# Nanobody variants against CheW

Target, the chemotaxis protein CheW from Bacilli: MEDVRKFIVFTLKNQSYGVDVSQVHSIERLQKVTEVPRTASFIKGVIYLRGNTIPVIDLRERLWIGQTDTTDESRFLIVEIKGMQVGLLVDAANEVLDIGAEAIEPPPEMIAGVEARYLEGVAKLKEELLILLDLEHILDMEEVQEVKQAIN

Starting nanobody, numbered sequentially along the chain: QVQLQESGGGLVQPGGSLRLSCAASGFTFWFFAMNWVRQAPGEGREWVSSIYWNDDDRYYADSVKGRFTIARDNVKNTLYLLMDSLKSDDTAVYYCARSIDIPPGDIGLFFSWGQGTQVTVSS

Computed backbone of the complex, before any changes:
């Protein structure tokens, strides 16, 4: 059993978040998002990547953090949620960290304005906390179906 | 458990050629992008080349484009760097590293590193 996990560290509004490297297919630079009408506000639209249509989720809106402008540092994290490939829009993604299982604690009910239902845990770093995202709970099954229908 | 082991470095004259190898074990090799990074004495790390798993796309730093070729053998779990037309500026320790498919050159996103192999280009 491995005691060390690798996390991609990304940023939303100057807070550091982590997602397990094994759950990320790729990290992409920004490209034009084609809006899809009549979708929830956190659904930015779709991008076309290597012949696939991939819905884009604005994590800032999904997590109720508020909006910020995108920059040249903004990235899409290409992940799979409940069997659907999605792009998560993040403010930056610049490093991978090794984190031992003993450094990961259950999330509090709320941290940095984000509710625990979206989180797998928190990890203590030397100067700050790393907030670990639970990808399977970023969208529920109804939301997945809504997105699939909208990008059809 | 993850191991990356470089070999093939050495001393070569300007204009010469070398082939570096990186033997990989402890992970599913073909699921990952593989990367070469070099570091000259007293300098920071410089990204050299990447080969992606998704499309087998290959990327090169401008300083080596046209002279270096990255390749991988997914049956032997081995990454290669074929270096031609070597110059003194190519003198460095060369490292291989694992990543997922990312924008080329984002070294902070590399994980699992080899120990390095020395390449010295000198007359």
């Amino acid at each position: 059993m491995e005691d060390v996990r690798k996390f991609i560290v990304f940023t939303l509004k100057n807070q550091s978040y982590g997602v397990d490297v094994s759950q990320v297919h790729s990290i992409e630079r920004l490209q034009k998002v084609t809006e899809v009408p009549r979708t929830a506000s956190f659904i930015k639209g779709v991008i076309y990547l290597r012949g696939n249509t991939i819905p884009v989720i604005d994590l800032r809106e999904r997590l109720w953090i508020g909006q910020t402008d995108t920059t040249d540092e903004s990235r899409f994290l290409i992940v799979e949620i409940k069997g659907m490939q999605v792009g998560l829009l993040v403010d930056a993604a610049n490093e991978v960290l090794d984190i031992g299982a003993e450094a990961i604690e259950p999330p509090p009910e709320m941290i940095a304005g984000v509710e625990a239902r979206y989180l797998e845990g928190v990890a203590k770093l030397k100067e700050e906390l790393l907030i670990l995202l639970d990808l399977e709970h970023i969208l529920d099954m109804e939301e997945v179906q809504e997105v699939k229908q909208a990008i059809n | 458990q993850v191991q990356l082991q470089e070999s093939g470095g050495g001393l070569v004259q300007p204009g010469g050629s070398l082939r570096l190898s990186c033997a990989a074990s402890g992970f599913t090799f073909w699921f990952f992008a593989m990367n070469w990074v070099r570091q000259a004495p007293g300098e920071g790390r410089e990204w050299v080349s990447s080969i992606y798993w998704n499309d087998d796309d290959r990327y090169y730093a401008d300083s080596v484009k046209g002279r270096f070729t990255i390749a991988r053998d997914n049956v032997k779990n081995t990454l290669y760097l074929l270096m031609d037309s070597l110059k003194s500026d190519d003198t460095a320790v060369y490292y291989c590293a694992r990543s997922i498919d990312i924008p080329p050159g984002d070294i902070g996103l590399f994980f699992s590193w080899g120990q390095g192999t020395q390449v010295t280009v000198s007359s």

All structures and effects on binding were computed predictions, not measurements.

## CDR3 and the CheW strands

P103A, applied to the starting nanobody, yielded a much looser predicted binder. The original CDR3 proline rested against target I27 and R29, and the alanine variant could not be placed on CheW with confidence. The ring may have supplied both a fitted surface and a restraint on the loop's shape.

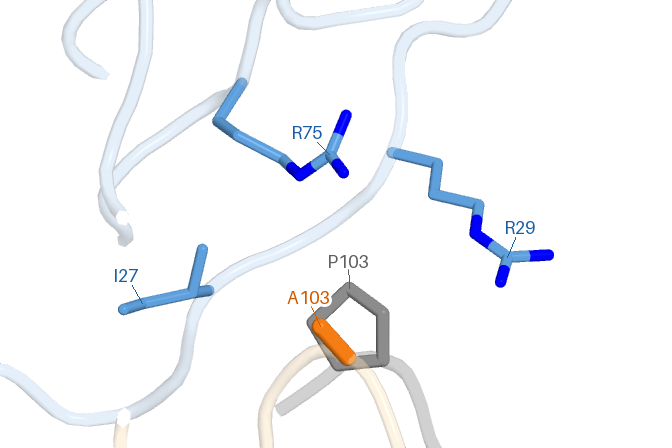
P103A laid onto the earlier pose, with the old side chain in gray, the new one in orange, and target I27, R29 and R75 in blue. Only one of the repeated predictions is pictured each time, with dashes for its possible hydrogen bonds; the description keeps to bonds found in a majority of the models.

With I100Y, predicted binding worsened sharply. The binder's isoleucine had nestled against target V24, S26 and I27, whereas tyrosine left the docking uncertain. Its large ring and polar hydroxyl were probably a poor match for that space.

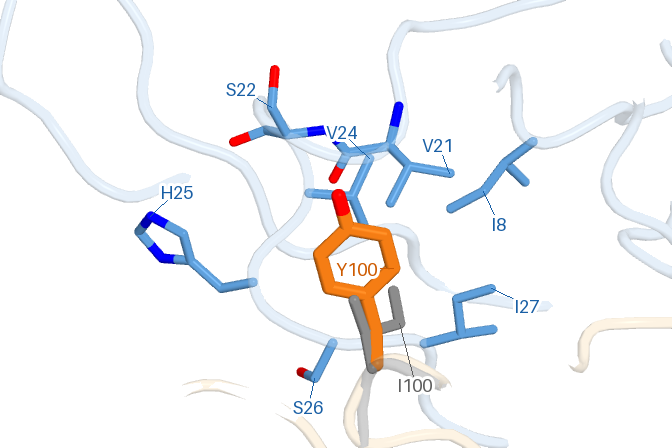
I100Y laid onto the earlier pose, near target V24, S26 and I27.

I102M probably left the nanobody binding less tightly, according to the prediction. Binder I102 had made a hydrophobic contact with target I27, and no reliable complex emerged with methionine. Although also nonpolar, methionine is unbranched and more flexible, so it may have fitted less snugly.

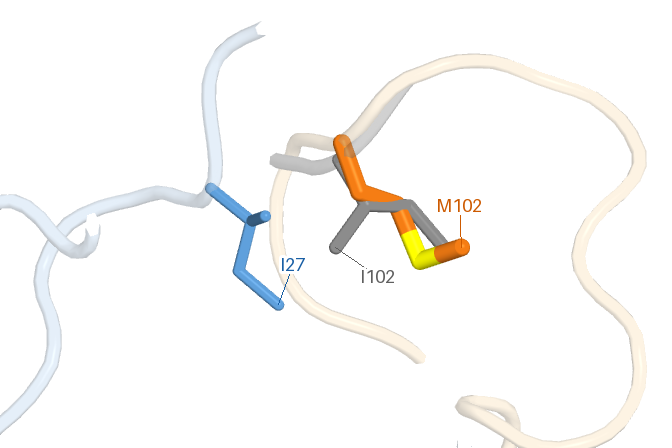
I102M beside target I27.

Under L109F, modelled binding was far worse. The binder's leucine spanned two CheW strands, touching I27 on one and A93, N94 and E95 on the other. The phenylalanine variant had no dependable placement, perhaps because a rigid ring could not settle into the same space.

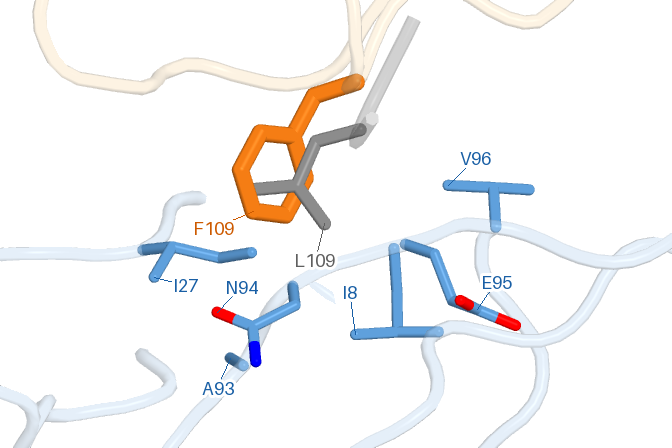
L109F among target I27, A93, N94 and E95.

The I102L variant's predicted engagement with CheW faded greatly. With leucine replacing the isoleucine that met target I27, the binding mode became uncertain. The two are the same size but branch differently, so this result and I102M suggested that shape mattered here beyond hydrophobicity.

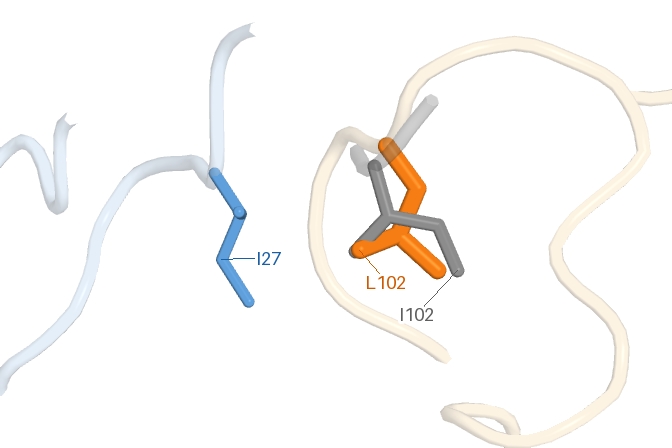
I102L beside target I27.

G108S was worth a look because it severely impaired predicted binding. The binder's glycine formed a backbone-to-backbone hydrogen bond with target V96, and the serine variant could not be docked reliably. Serine has the same backbone groups, so that bond alone did not explain the loss.

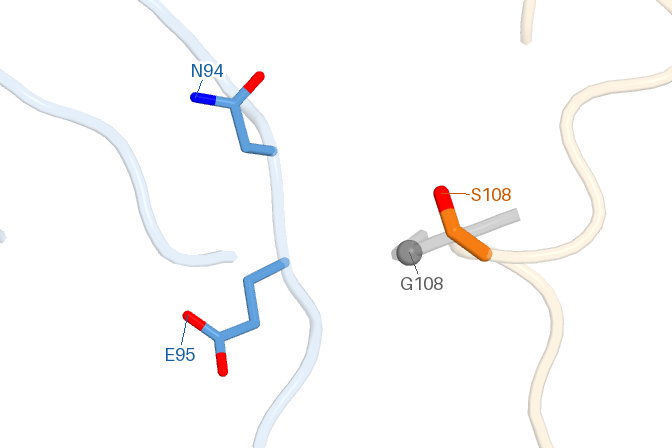
G108S near target N94 and E95.

P103W yielded a far looser binder in the model. Proline's fit against target I27 and R29 gave way to an uncertain arrangement. Since a small and a large replacement both fared badly, proline's particular geometry seemed more important than its volume.

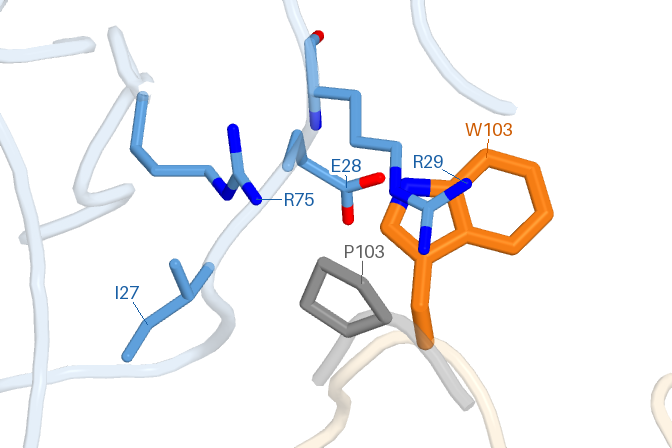
P103W near target I27, E28, R29 and R75.

For L109H, the predicted consequence was much worse binding. Histidine put a polar ring where leucine had met target I27 and the A93 to E95 stretch, and no convincing complex resulted. As with L109F, the site appeared to prefer an aliphatic side chain. The starting design remained the running best.

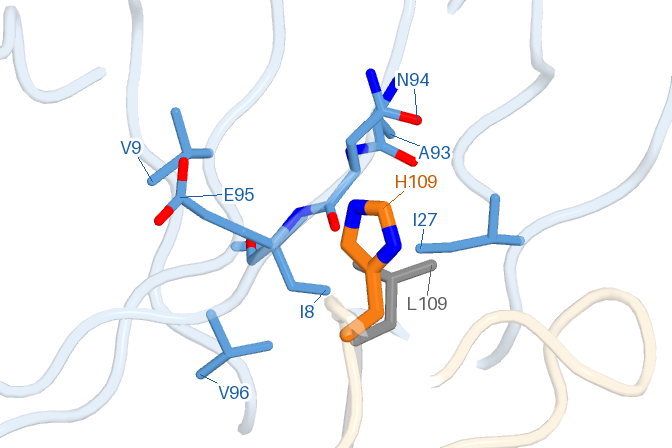
L109H laid onto the earlier pose, among target I27, A93, N94 and E95.

D106E probably left the nanobody binding more tightly, by the prediction. The CDR3 aspartate had only grazed target R75, while glutamate formed a salt bridge with it. One extra methylene apparently brought the same negative charge within reach of the arginine. This variant became the running best, and D106E was carried forward.

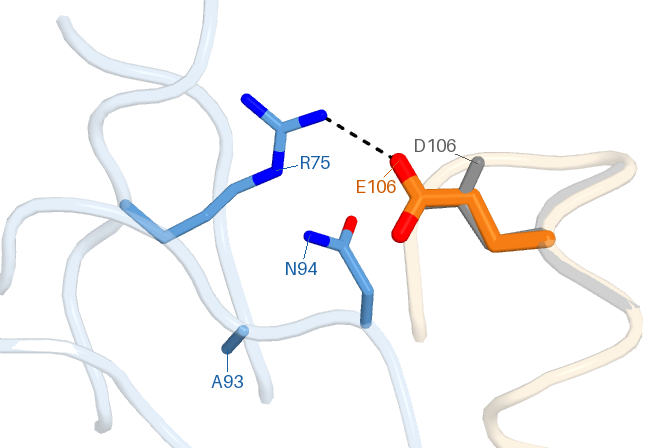
D106E with target R75, A93 and N94.

Under G108M, computed binding was far worse than for the new running best. Glycine's backbone had paired with target V96, but the methionine variant's position was unresolved. The added side chain may have disturbed the loop's approach to that strand.

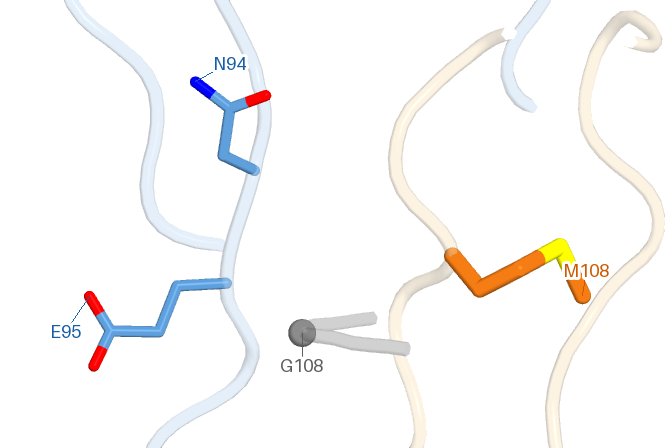
G108M laid onto the earlier pose, near target N94 and E95.

The F111K variant's engagement was predicted to fall steeply. The binder's phenylalanine had lain against target K6, V21 and V96, and lysine gave no trustworthy complex. Losing a broad nonpolar face beside two valines was probably costly, as was bringing a positive charge toward a target lysine.

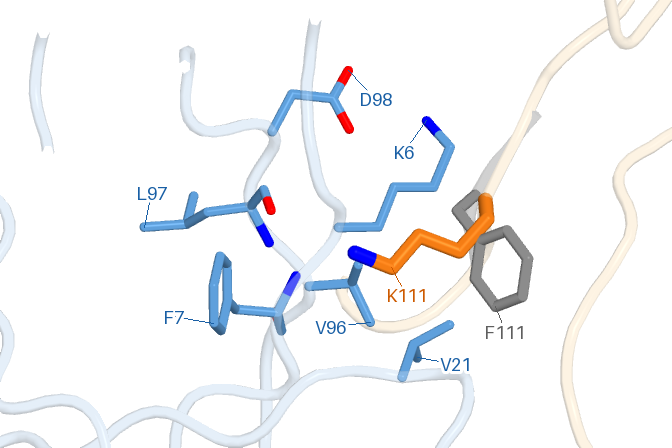
F111K laid onto the earlier pose, near target K6, V21 and V96.

## CDR2

W53R merited a look because it improved predicted binding. The binder's tryptophan had no consistent contact with CheW, whereas arginine just brushed target H25. A long, flexible hydrogen-bond donor may have suited this edge of the site, though so light a contact was only a partial explanation. W53R joined D106E in the running best.

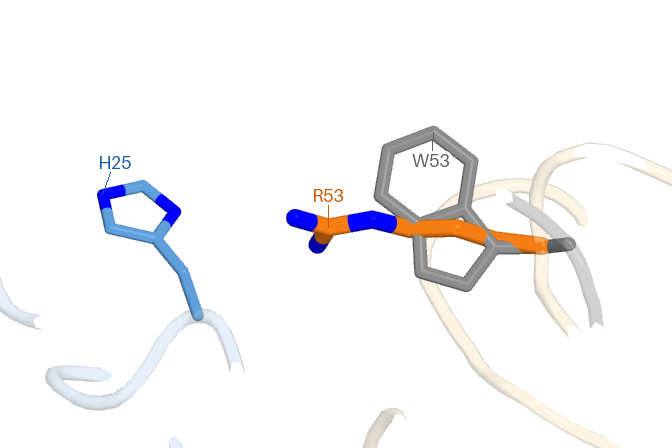
W53R beside target H25.

R58T, applied to that design, yielded a predicted binder about equivalent to the running best. Neither arginine nor threonine kept in touch with CheW, which was consistent with the indifference to size and charge. The edit was not kept.

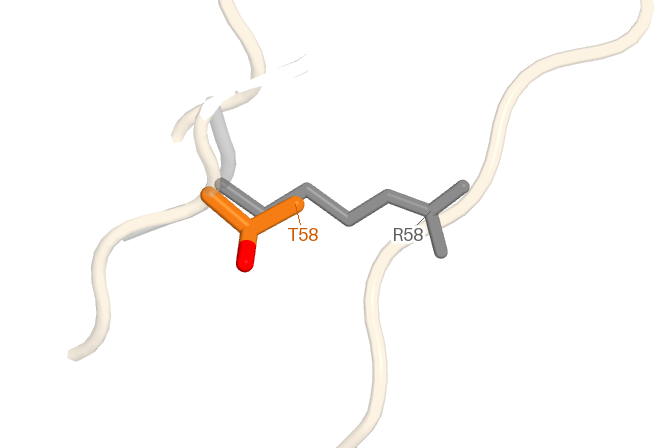
R58T, with no target residue close enough to be drawn.

## CDR3 around target V21 and V96

In the case of F111Q, modelled binding worsened. Glutamine still touched target V21 and V96, and it replaced phenylalanine's packing against target K6 with a hydrogen bond involving the backbone. The loss was smaller than with lysine, but the new bond apparently could not make up for the aromatic surface.

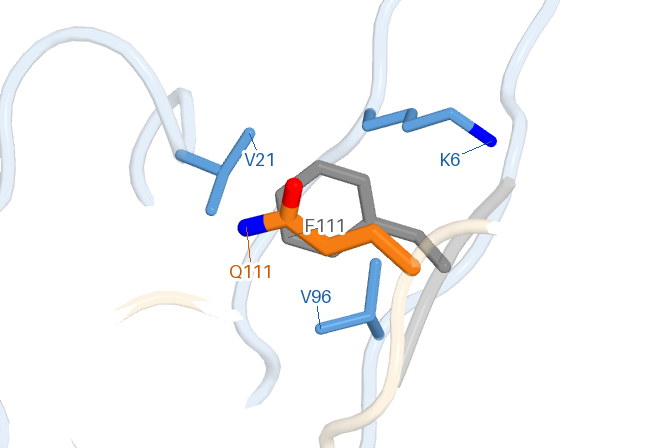
F111Q with target K6, V21 and V96.

G108K probably left predicted binding about as tight as before. Glycine's backbone bond to target V96 was replaced by a hydrogen bond to the backbone of target A93 and contact with target N94. Meanwhile, binder L109 lost touch with that asparagine, and binder R98 came near the like-charged target K6. These gains and losses may have cancelled. Glycine was thus not indispensable, despite the serine and methionine results, but it stayed in the running best.

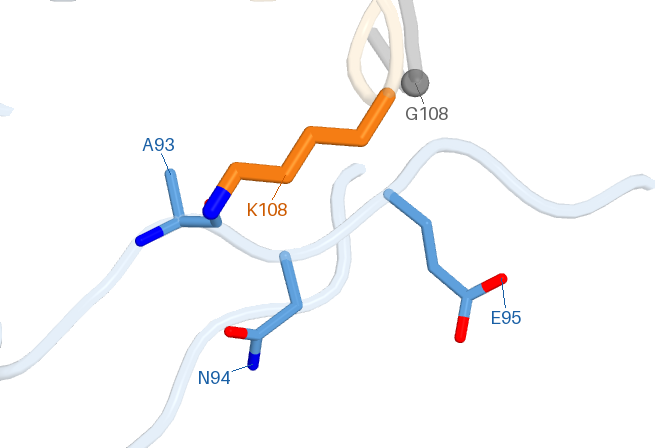
G108K with target A93, N94 and E95.

Under I100L, expected binding was essentially unaffected. Leucine kept the contact with target V24 and exchanged target S26 and I27 for V21. The position seemed to accept another aliphatic residue of the same size, though it had not accepted tyrosine. Isoleucine was retained.

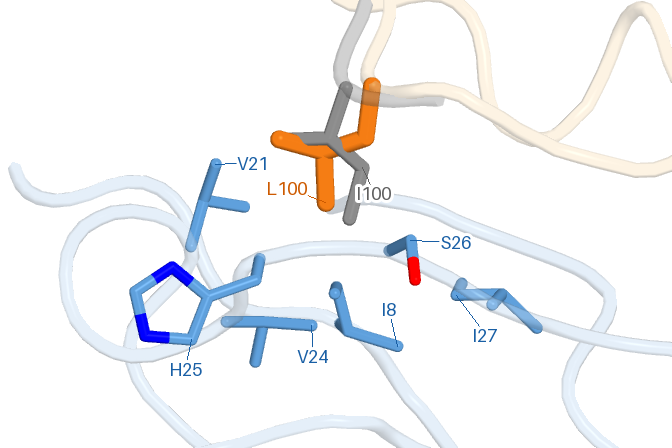
I100L among target V21, V24, S26 and I27.

## CDR1

The F31G variant's engagement with CheW likely strengthened, according to the model. Neither phenylalanine nor glycine made a lasting contact with the target, so the contacts did not explain the gain. An indirect effect on loop shape was possible. F31G was carried into the running best.

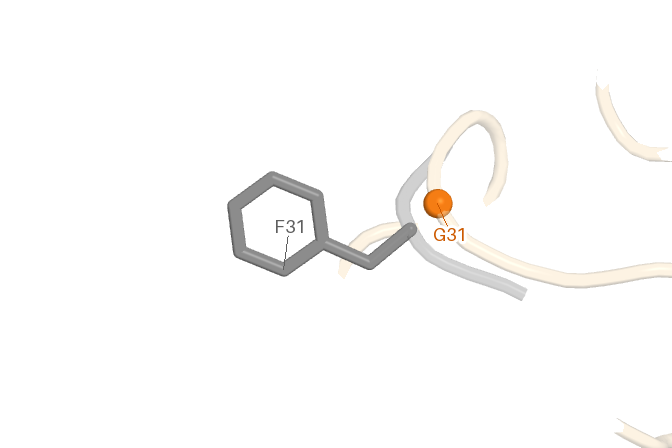
F31G, with no target residue close enough to be drawn.

## CDR3 opposite target R75

E106W deserved a look because it greatly impaired predicted binding. Tryptophan lay against target R29 and R75, but glutamate's salt bridge was gone, and binder P103 lost its contact with target I27. The ring probably could not replace the charge pairing and may also have shifted the loop. Glutamate was retained.

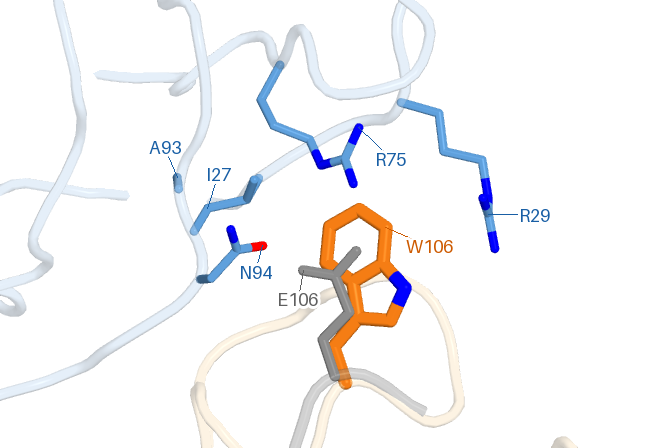
E106W near target I27, R29 and R75.

## The whole interface

The best design overall combined F31G, W53R and D106E, and it was predicted to bind far better than the start.

Its sequence: QVQLQESGGGLVQPGGSLRLSCAASGFTFWGFAMNWVRQAPGEGREWVSSIYRNDDDRYYADSVKGRFTIARDNVKNTLYLLMDSLKSDDTAVYYCARSIDIPPGEIGLFFSWGQGTQVTVSS

The complex was modelled with confidence. Binder R53 now hydrogen-bonded to the backbone of target H25, while the starting salt bridge between binder D55 and target R50 was no longer among the contacts.

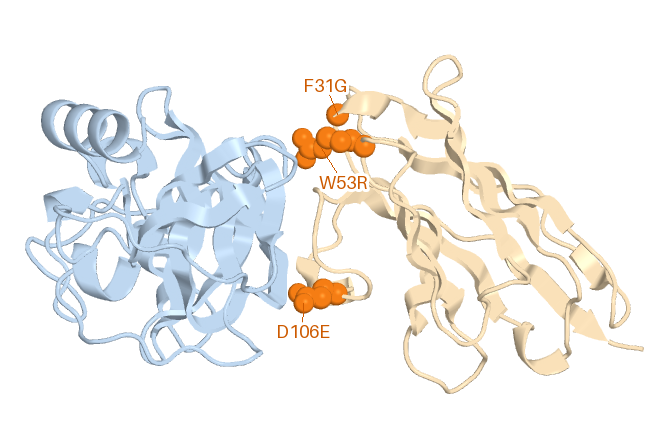
The final complex, with CheW in pale blue, the nanobody in pale orange, and the side chains that differ from the start as orange spheres.

The predictions favored a binder whose CDR3 carried the interface, with backbone hydrogen bonds from D101 to target I27 and from G108 to target V96. Around those bonds they favored closely fitted nonpolar side chains on the binder: isoleucine or leucine at 100, isoleucine at 102, proline at 103, leucine at 109 and phenylalanine at 111. They also preferred an acid at 106 long enough to reach target R75, arginine at 53 and, for unclear reasons, glycine at 31.

The changes they disfavored on the binder were rings at 100, 106 or 109, polar or charged replacements for F111, loss of the proline at 103, serine or methionine at 108, and even conservative substitutes for I102.